# Nanobody replacements at a helical site on phosphomannomutase

Target, phosphomannomutase from Synergistales (possibly a single domain): MLSDIPVYYSTAETRVPCSEETKFEVIEKIKESALKDFDAITVDGVRILYPRGWGLVRASNTQPVLVARAEGKTQKDLEEYAADLKYRMMKAGVEDFDWEY

Starting nanobody (VHH): EVQLVESGGGVVQPGGSLRLSCVASRIIVSEYFMAWYRQTPGNQRDWLATITISGATAYADSVKGRFTVSRDNAKNTVYLQMNSLRPEDTALYYCRDQIKGYWGQGTLVTVSS

The predicted pose of the binder on its target:
């Protein structure tokens, strides 16, 4: 069996407050922002496809939160991509938050 | 070792302008997401603006159209141009590195008649 040691670096799944009234609008704003600069998968929230990793944010169906996670091939990649995803989230109206690891 | 030093704060009348500076040492500002925050007494620090590695910018709704973040890579400096200042802009203003999370010491802006 292959090792369970991660090939990539990642944040933990991070829950970020976002009201029921605005959470899907926020996701749409993030989709628009991401697609200007990157390829993205938008079936369930937004998965931004970075050169050496990805960032994911989606609205929770049951709670007033967004659920976000980022991954990078190196620690530096992870830090850069997590910062980019956070930037896009805050640009869309999300309050400041710290990533969980 | 890493230092972010804000300056340019002061007292200004409503409608006035100020330009804040954040000089960085031990990091290169163009390789980081750099941001401005402000804090009023008894409150959390509020995000105002970010400039990305590529130079893209974003602003909080409360300052959009009045504040502009920029940088001068030769001087390793990030700026916040603040126009049309209002009394509610009175705060301690901080520069922050959004990747590693370093904060500056802050520079005070007071907007009063």
């Amino acid at each position: 069996m292959l090792s369970d040691i991660p090939v990539y670096y990642s944040t933990a799944e991070t829950r970020v407050p976002c009201s029921e009234e605005t959470k899907f609008e926020v996701i749409e704003k993030i989709k628009e922002s991401a697609l200007k600069d990157f390829d993205a998968i938008t079936v369930d929230g937004v998965r931004i496809l970075y050169p050496r990793g990805w960032g994911l944010v989606r609205a929770s169906n049951t709670q007033p939160v967004l659920v976000a996670r980022a991954e990078g091939k190196t620690q530096k990649d992870l830090e850069e991509y997590a910062a980019d995803l956070k930037y896009r989230m805050m640009k869309a109206g999300v309050e400041d938050f710290d990533w969980e690891y | 070792e890493v230092q972010l030093v804000e300056s340019g704060g002061g007292v200004v009348q409503p409608g006035g302008s100020l330009r804040l500076s954040c000089v960085a040492s031990r990091i290169i500002v163009s390789e980081y997401f750099m941001a401005w925050y402000r804090q009023t007494p008894g409150n959390q620090r509020d995000w105002l603006a970010t400039i990305t590695i590529s130079g893209a910018t974003a602003y909080a709704d409360s300052v959009k159209g009045r504040f502009t973040v920029s940088r001068d890579n030769a001087k390793n400096t990030v700026y916040l141009q603040m126009n049309s200042l209002r009394p509610e802009d009175t705060a301690l203003y901080y520069c922050r590195d959004q990747i590693k999370g370093y904060w500056g010491q802050g520079t005070l802006v007071t907007v009063s008649s």

The site is mainly a helical stretch of the target, with acidic Glu79, Glu80 and Asp84 alongside Ala83, Lys86, Tyr87, Met90 and Lys91. A nearby target loop adds Asp96 and Asp98. The starting binder meets this surface with all three CDRs and with framework residues Tyr37 and Trp47. Numbering is sequential along each chain and follows no antibody scheme.

All structures and binding effects here are computed, not measured. Each round alters the baseline, meaning the best design so far, and replacements carry forward only when predicted binding improves.

## Round 1: Lys100→Asn

With Lys100→Asn in CDR3, predicted binding is greatly reduced. The lysine lies against target Glu79 and forms a salt bridge with it. Asparagine is shorter and neutral, so the lost charge pair may explain why the variant cannot be placed reliably.

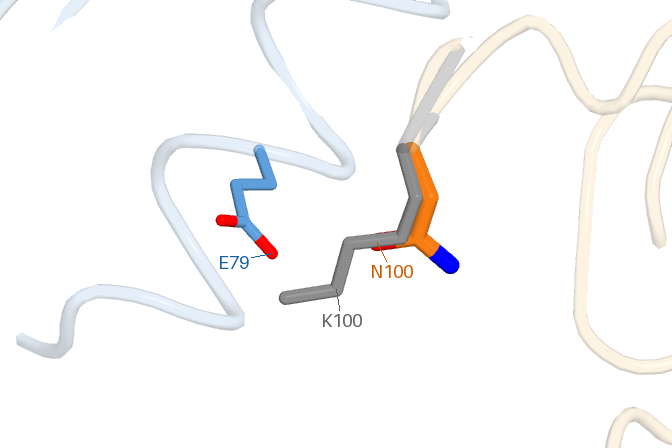
Lys100→Asn near target Glu79, overlaid on the baseline pose, with the old side chain gray, the new one orange and target residues blue. Dashes in these pictures mark polar contacts in a single prediction; the discussion ignores those that don't recur across predictions.

## Round 2: Ile28→Thr + Thr52→Ser

Combining Ile28→Thr in CDR1 with Thr52→Ser in CDR2 is expected to give a much weaker binder. Ile28 has no consistent target contact, whereas Thr52 rests against target Tyr87. Losing the threonine methyl could loosen that fit, but the variant's position is uncertain and neither replacement is isolated.

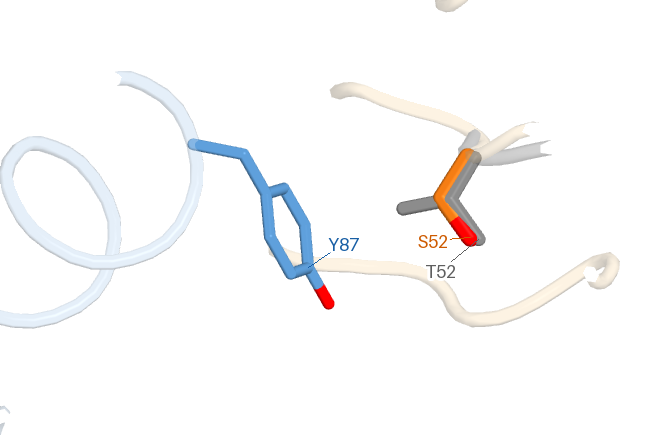
Thr52→Ser beside target Tyr87, overlaid on the baseline pose.

## Round 3: Phe33→Tyr

Phe33→Tyr in CDR1 improves predicted binding. The ring keeps its contacts with target Ala83, Asp84 and Tyr87, and the added hydroxyl donates a hydrogen bond to Asp84. Tyrosine seems to suit a patch where nonpolar surface borders a carboxylate. Tyr33 enters the baseline.

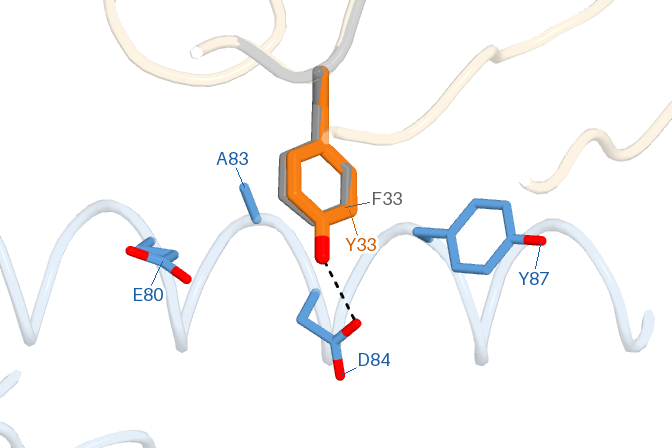
Phe33→Tyr among target Glu80, Ala83, Asp84 and Tyr87.

## Round 4: Lys100→Tyr

The Lys100→Tyr variant is expected to be a far weaker binder. No dependable complex emerges. Tyrosine offers bulk and a hydroxyl but, like asparagine, cannot form the salt bridge to target Glu79, which suggests that the positive charge matters.

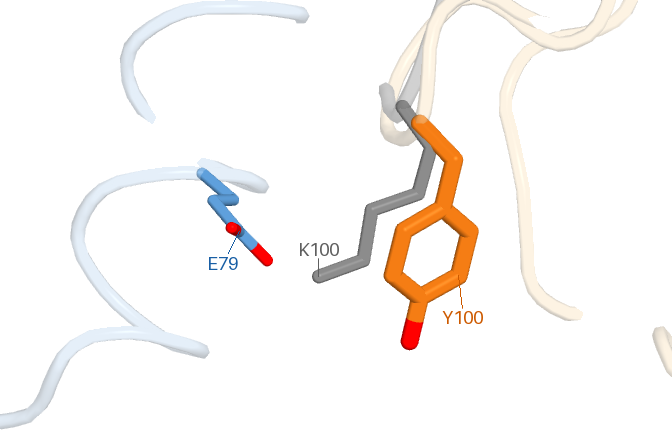
Lys100→Tyr near target Glu79, overlaid on the baseline pose.

## Round 5: Ala56→Gln + Gln98→Met

With Ala56→Gln in CDR2 and Gln98→Met in CDR3, the design is expected to be a stronger binder. Ala56 only grazes target Tyr87, while the longer glutamine reaches a hydrogen bond with target Asp37. Met98, like the glutamine before it, just brushes target Ala83 and Lys86. Binder Arg96 also switches its salt bridge from target Asp98 to target Asp96.

The new hydrogen bond is a plausible contributor, but the credit cannot be divided. Both replacements are kept.

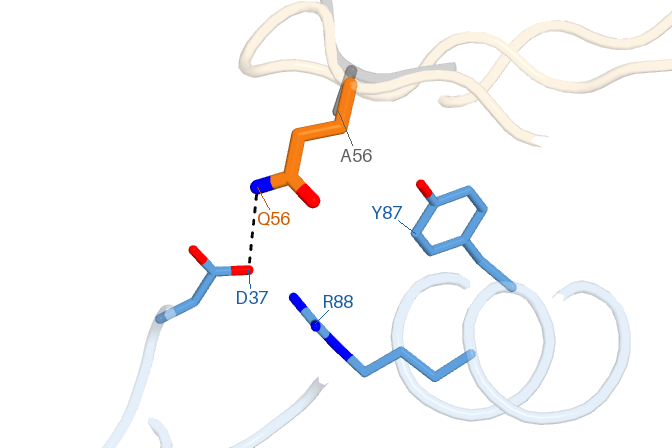
Ala56→Gln with target Asp37, Tyr87 and Arg88.

## Round 6: Thr52→Phe + Ile99→Asn

Predicted binding falls sharply with Thr52→Phe in CDR2 and Ile99→Asn in CDR3. In the baseline, Thr52 touches target Tyr87 and Ile99 touches target Glu79. One replacement adds a large ring and the other adds polarity. With the binding arrangement unresolved, this round alone cannot say which is responsible.

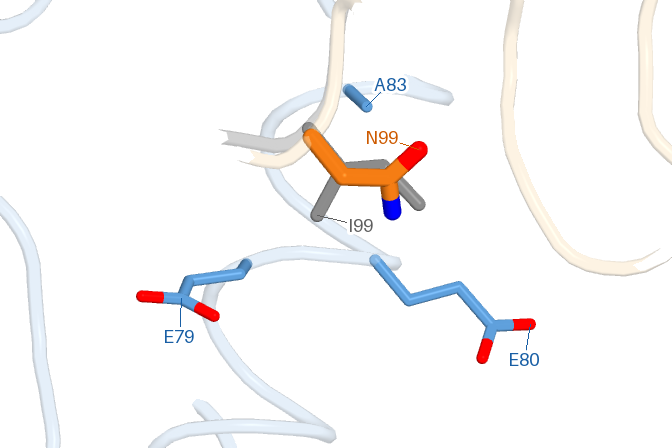
Ile99→Asn near target Glu79, Glu80 and Ala83, overlaid on the baseline pose.

## Round 7: Thr52→Ser + Ile99→Ala

Thr52→Ser + Ile99→Ala is expected to yield a much weaker binder. Both side chains shrink, leaving less surface to meet target Tyr87 and Glu79, and the complex is poorly defined. Ser52 has now appeared in two unfavorable pairs, which raises suspicion without establishing its role.

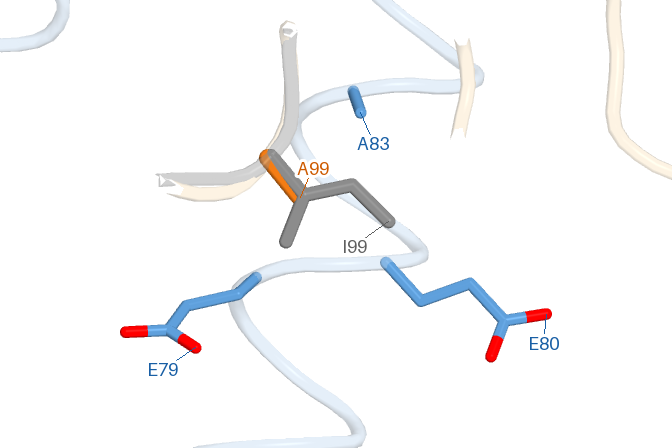
Ile99→Ala near target Glu79, Glu80 and Ala83, overlaid on the baseline pose.

## Round 8: Ala58→Tyr

For Ala58→Tyr in CDR2, predicted binding is strongly reduced. The alanine methyl nestles against target Tyr87 and Lys91. A tyrosine ring may not fit that space, although the modelled placement is too uncertain to establish a clash.

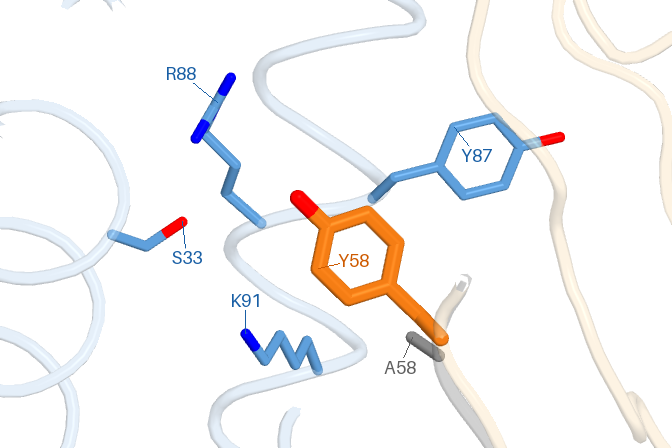
Ala58→Tyr with target Ser33, Tyr87, Arg88 and Lys91.

## Round 9: Arg96→Tyr

Arg96→Tyr in CDR3 is expected to make a far weaker binder. The arginine forms a salt bridge with target Asp96 while sitting near the like charge of target Lys86. Tyrosine would remove both attraction and repulsion. No trustworthy complex results, suggesting that the attraction is worth more.

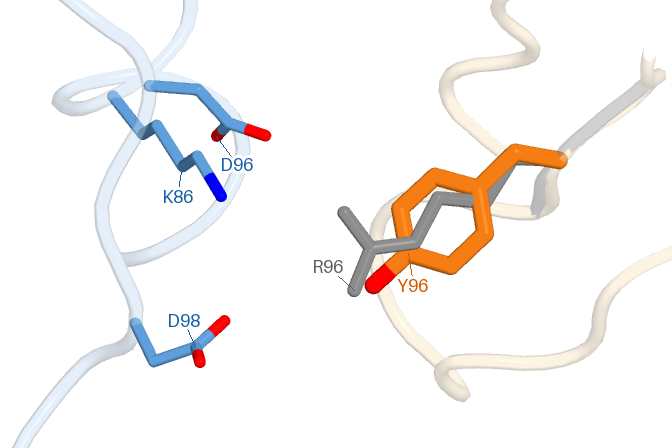
Arg96→Tyr near target Lys86, Asp96 and Asp98, overlaid on the baseline pose.

## Round 10: Thr50→Phe + Ile99→Lys

Together, Thr50→Phe in CDR2 and Ile99→Lys greatly reduce predicted binding. Thr50 lies against target Tyr87, where a ring could cause crowding. Lysine might in principle complement Ile99's neighbor, target Glu79, but the variant has no settled position in which to judge either replacement.

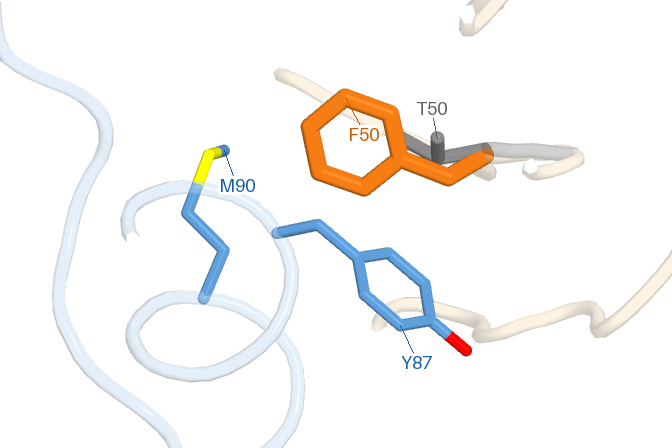
Thr50→Phe near target Tyr87 and Met90, overlaid on the baseline pose.

## Round 11: Tyr33→Asn

Tyr33→Asn leaves predicted binding far below the baseline. Asparagine can donate hydrogen bonds, but it lacks the reach and broad face that tyrosine presents to target Ala83, Asp84 and Tyr87. The binder no longer docks convincingly, so polarity alone appears insufficient.

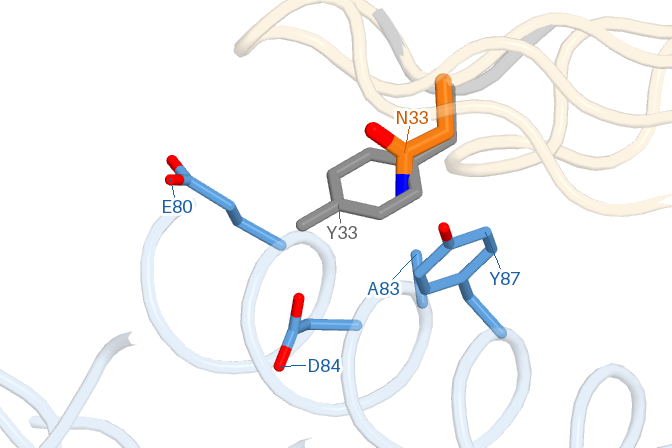
Tyr33→Asn among target Glu80, Ala83, Asp84 and Tyr87, overlaid on the baseline pose.

## Round 12: Thr50→Ala

A much weaker binder is expected from Thr50→Ala. Alanine lacks the methyl and hydroxyl branches of the threonine that meets target Tyr87. The complex becomes uncertain, possibly because a gap opens beside that ring.

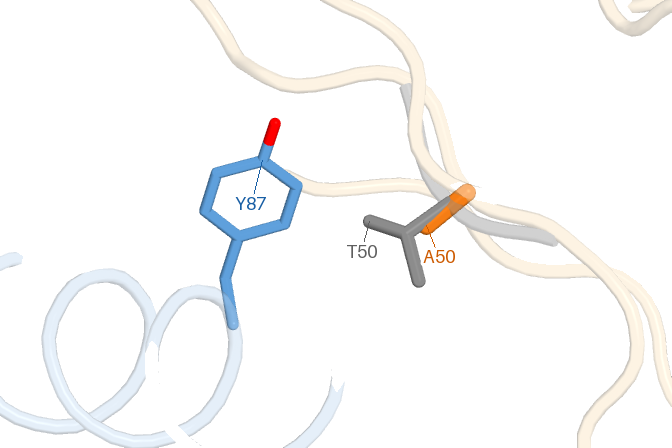
Thr50→Ala beside target Tyr87, overlaid on the baseline pose.

## Round 13: Tyr33→Val

With Tyr33→Val, predicted binding drops steeply. Valine cannot make the hydrogen bond to target Asp84 and probably covers less of Ala83 and Tyr87. As with asparagine, no reliable arrangement is found.

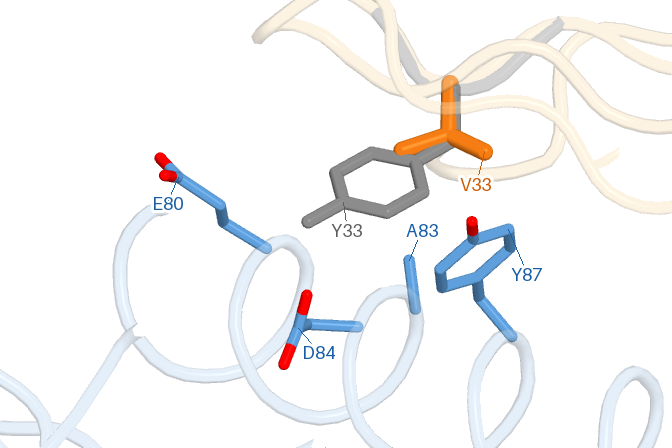
Tyr33→Val among target Glu80, Ala83, Asp84 and Tyr87, overlaid on the baseline pose.

## Round 14: Tyr33→Ile + Ala58→Gly

The Tyr33→Ile + Ala58→Gly design is expected to be a weaker binder. Ile33 still touches target Ala83 and Asp84 but loses the Tyr87 contact and the Asp84 hydrogen bond. Gly58 gives up alanine's contacts with target Tyr87 and Lys91, and forms a backbone hydrogen bond to Tyr87 as binder Thr57 loses its own.

Binder Trp47 gains contacts with target Tyr87 and Lys91, and binder Ile99 with target Glu80. The interface seems to adjust around the smaller residues without fully compensating.

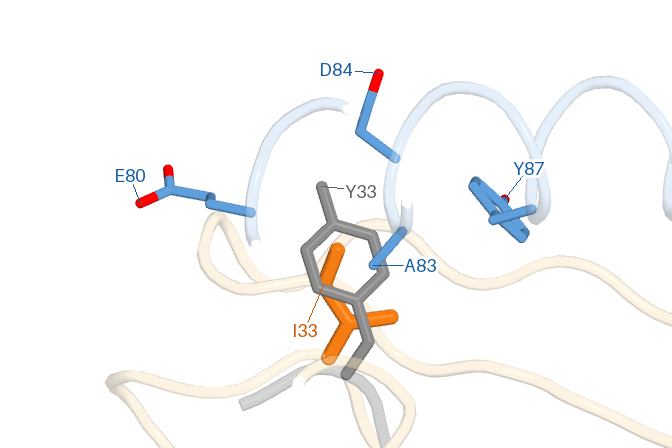
Tyr33→Ile among target Glu80, Ala83, Asp84 and Tyr87.

## Round 15: Tyr33→Phe

Reverting with Tyr33→Phe greatly reduces predicted binding. Only the hydroxyl is removed, again pointing to its hydrogen bond with target Asp84. The variant cannot be placed with confidence, although the starting design has a defined interface with Phe33. The contacts do not explain that difference.

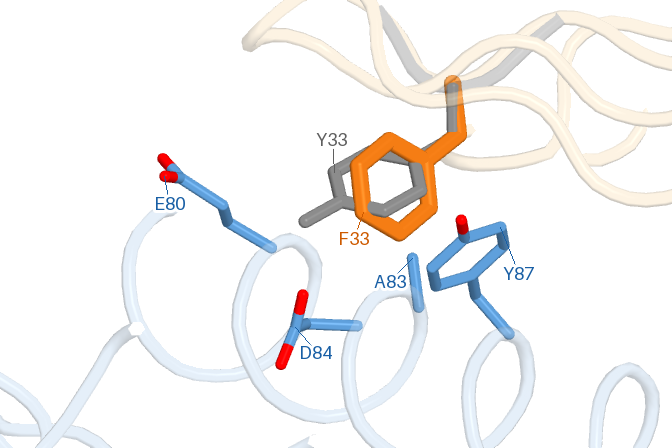
Tyr33→Phe among target Glu80, Ala83, Asp84 and Tyr87, overlaid on the baseline pose.

## Round 16: Thr50→Ser

Thr50→Ser is expected to be a much weaker binder, with no well-defined complex. Serine keeps the hydroxyl but drops the methyl. Taken with the alanine result, this suggests that threonine's branched shape matters against target Tyr87.

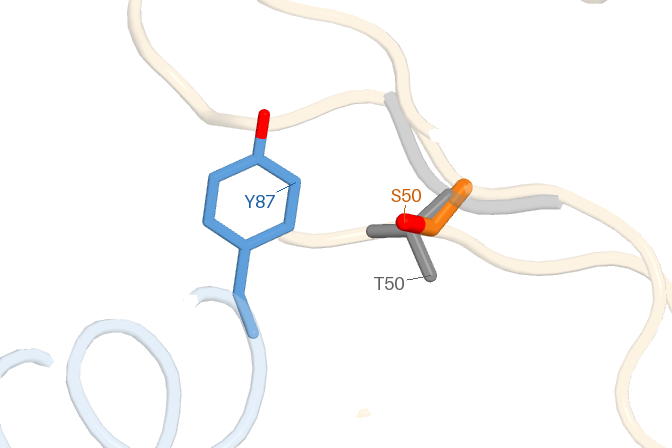
Thr50→Ser beside target Tyr87, overlaid on the baseline pose.

## Round 17: Ala58→Asp

Predicted binding is heavily reduced by Ala58→Asp. Target Lys91 could offer a charge partner, yet no credible complex forms in the model. Alanine's snug spot by target Tyr87 may accept neither extra bulk nor a partly buried carboxylate.

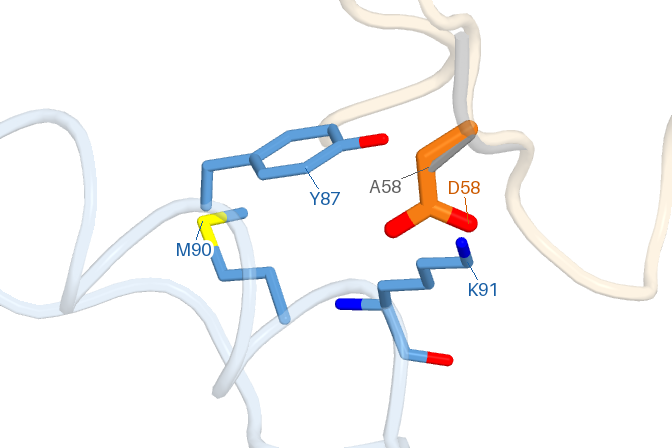
Ala58→Asp near target Tyr87, Met90 and Lys91, overlaid on the baseline pose.

## Round 18: Met98→Ile

Met98→Ile in CDR3 is expected to give a far weaker binder. Methionine makes only glancing contact with target Ala83 and Lys86, so contacts do little to explain the uncertain docking. Isoleucine branches close to the backbone and might disturb the loop's shape.

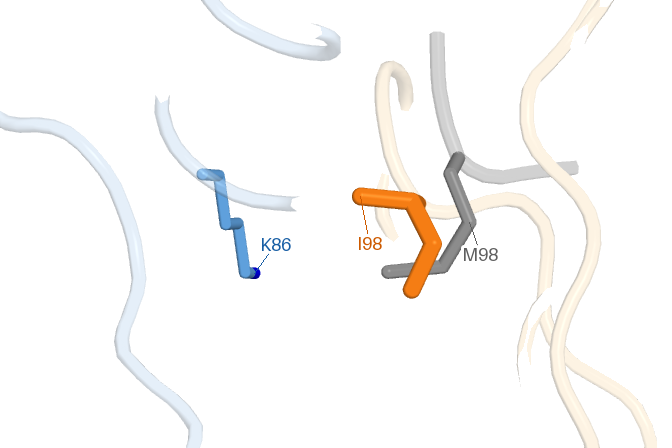
Met98→Ile beside target Lys86.

## Round 19: Ile99→Asn

With Ile99→Asn alone, predicted binding is improved. Asn99 keeps the contact with target Glu79, and binder Met98 now settles against target Lys86. Binder Lys100 loses its close packing with Glu79 but keeps the salt bridge, while binder Arg96 moves from target Asp96 back to target Asp98.

A polar amide may suit this acidic surface better than isoleucine, though it gains no hydrogen bond to the target. Asn99 is kept. Since round 6 uses the same baseline, its loss points to Phe52, alone or in combination with Asn99.

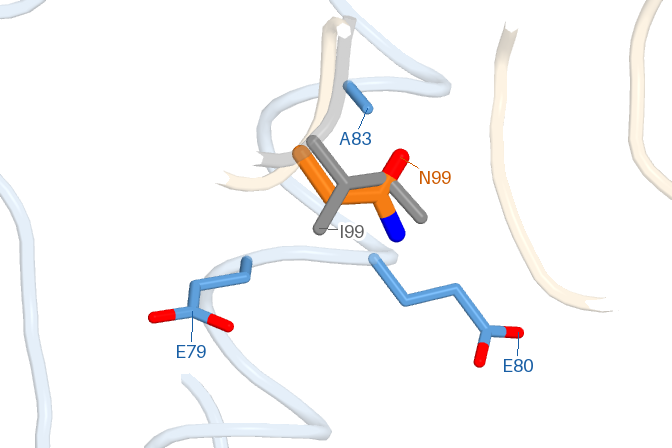
Ile99→Asn with target Glu79, Glu80 and Ala83.

## The resulting design

The best design overall carries Phe33→Tyr + Ala56→Gln + Gln98→Met + Ile99→Asn. It is expected to be a much stronger binder than the starting nanobody, and its interface is modelled with confidence.

Final sequence: EVQLVESGGGVVQPGGSLRLSCVASRIIVSEYYMAWYRQTPGNQRDWLATITISGQTAYADSVKGRFTVSRDNAKNTVYLQMNSLRPEDTALYYCRDMNKGYWGQGTLVTVSS

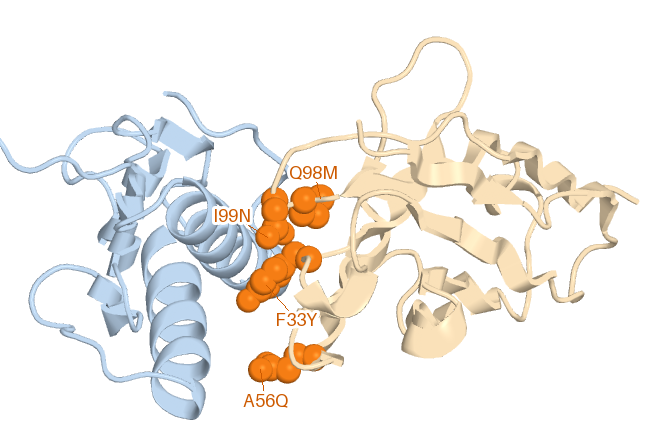
The final complex, with the target pale blue, the binder pale orange and side chains that differ from the start as orange spheres.

## What this target wants from a binder

The predictions favor a close fit around target Tyr87, supplied by binder Tyr33, Thr50, Thr52 and Ala58, with a backbone hydrogen bond from Thr57. Position 33 does best with a ring and a hydroxyl that reaches target Asp84. Positions 50 and 58 favor threonine and alanine, and threonine is the safer choice at 52, where the evidence comes from paired replacements.

Around that center, the predictions favor complementing the target's acids: binder Lys100 with Glu79, binder Arg96 with the Asp96/Asp98 loop, and binder Gln56 with Asp37, although Gln56 is never tested alone. Polar Asn99 and unbranched Met98 suit CDR3. Binder Tyr37, Trp47 and Ile53 contact target Asp96, Met90 and Glu80 respectively, but alternatives there are untested.

The predictions argue against bulky rings at binder positions 50, 52 and 58, trimming Thr50, an acid at 58, isoleucine at 98, losing the hydroxyl or ring at 33, and removing the positive charge at 96 or 100.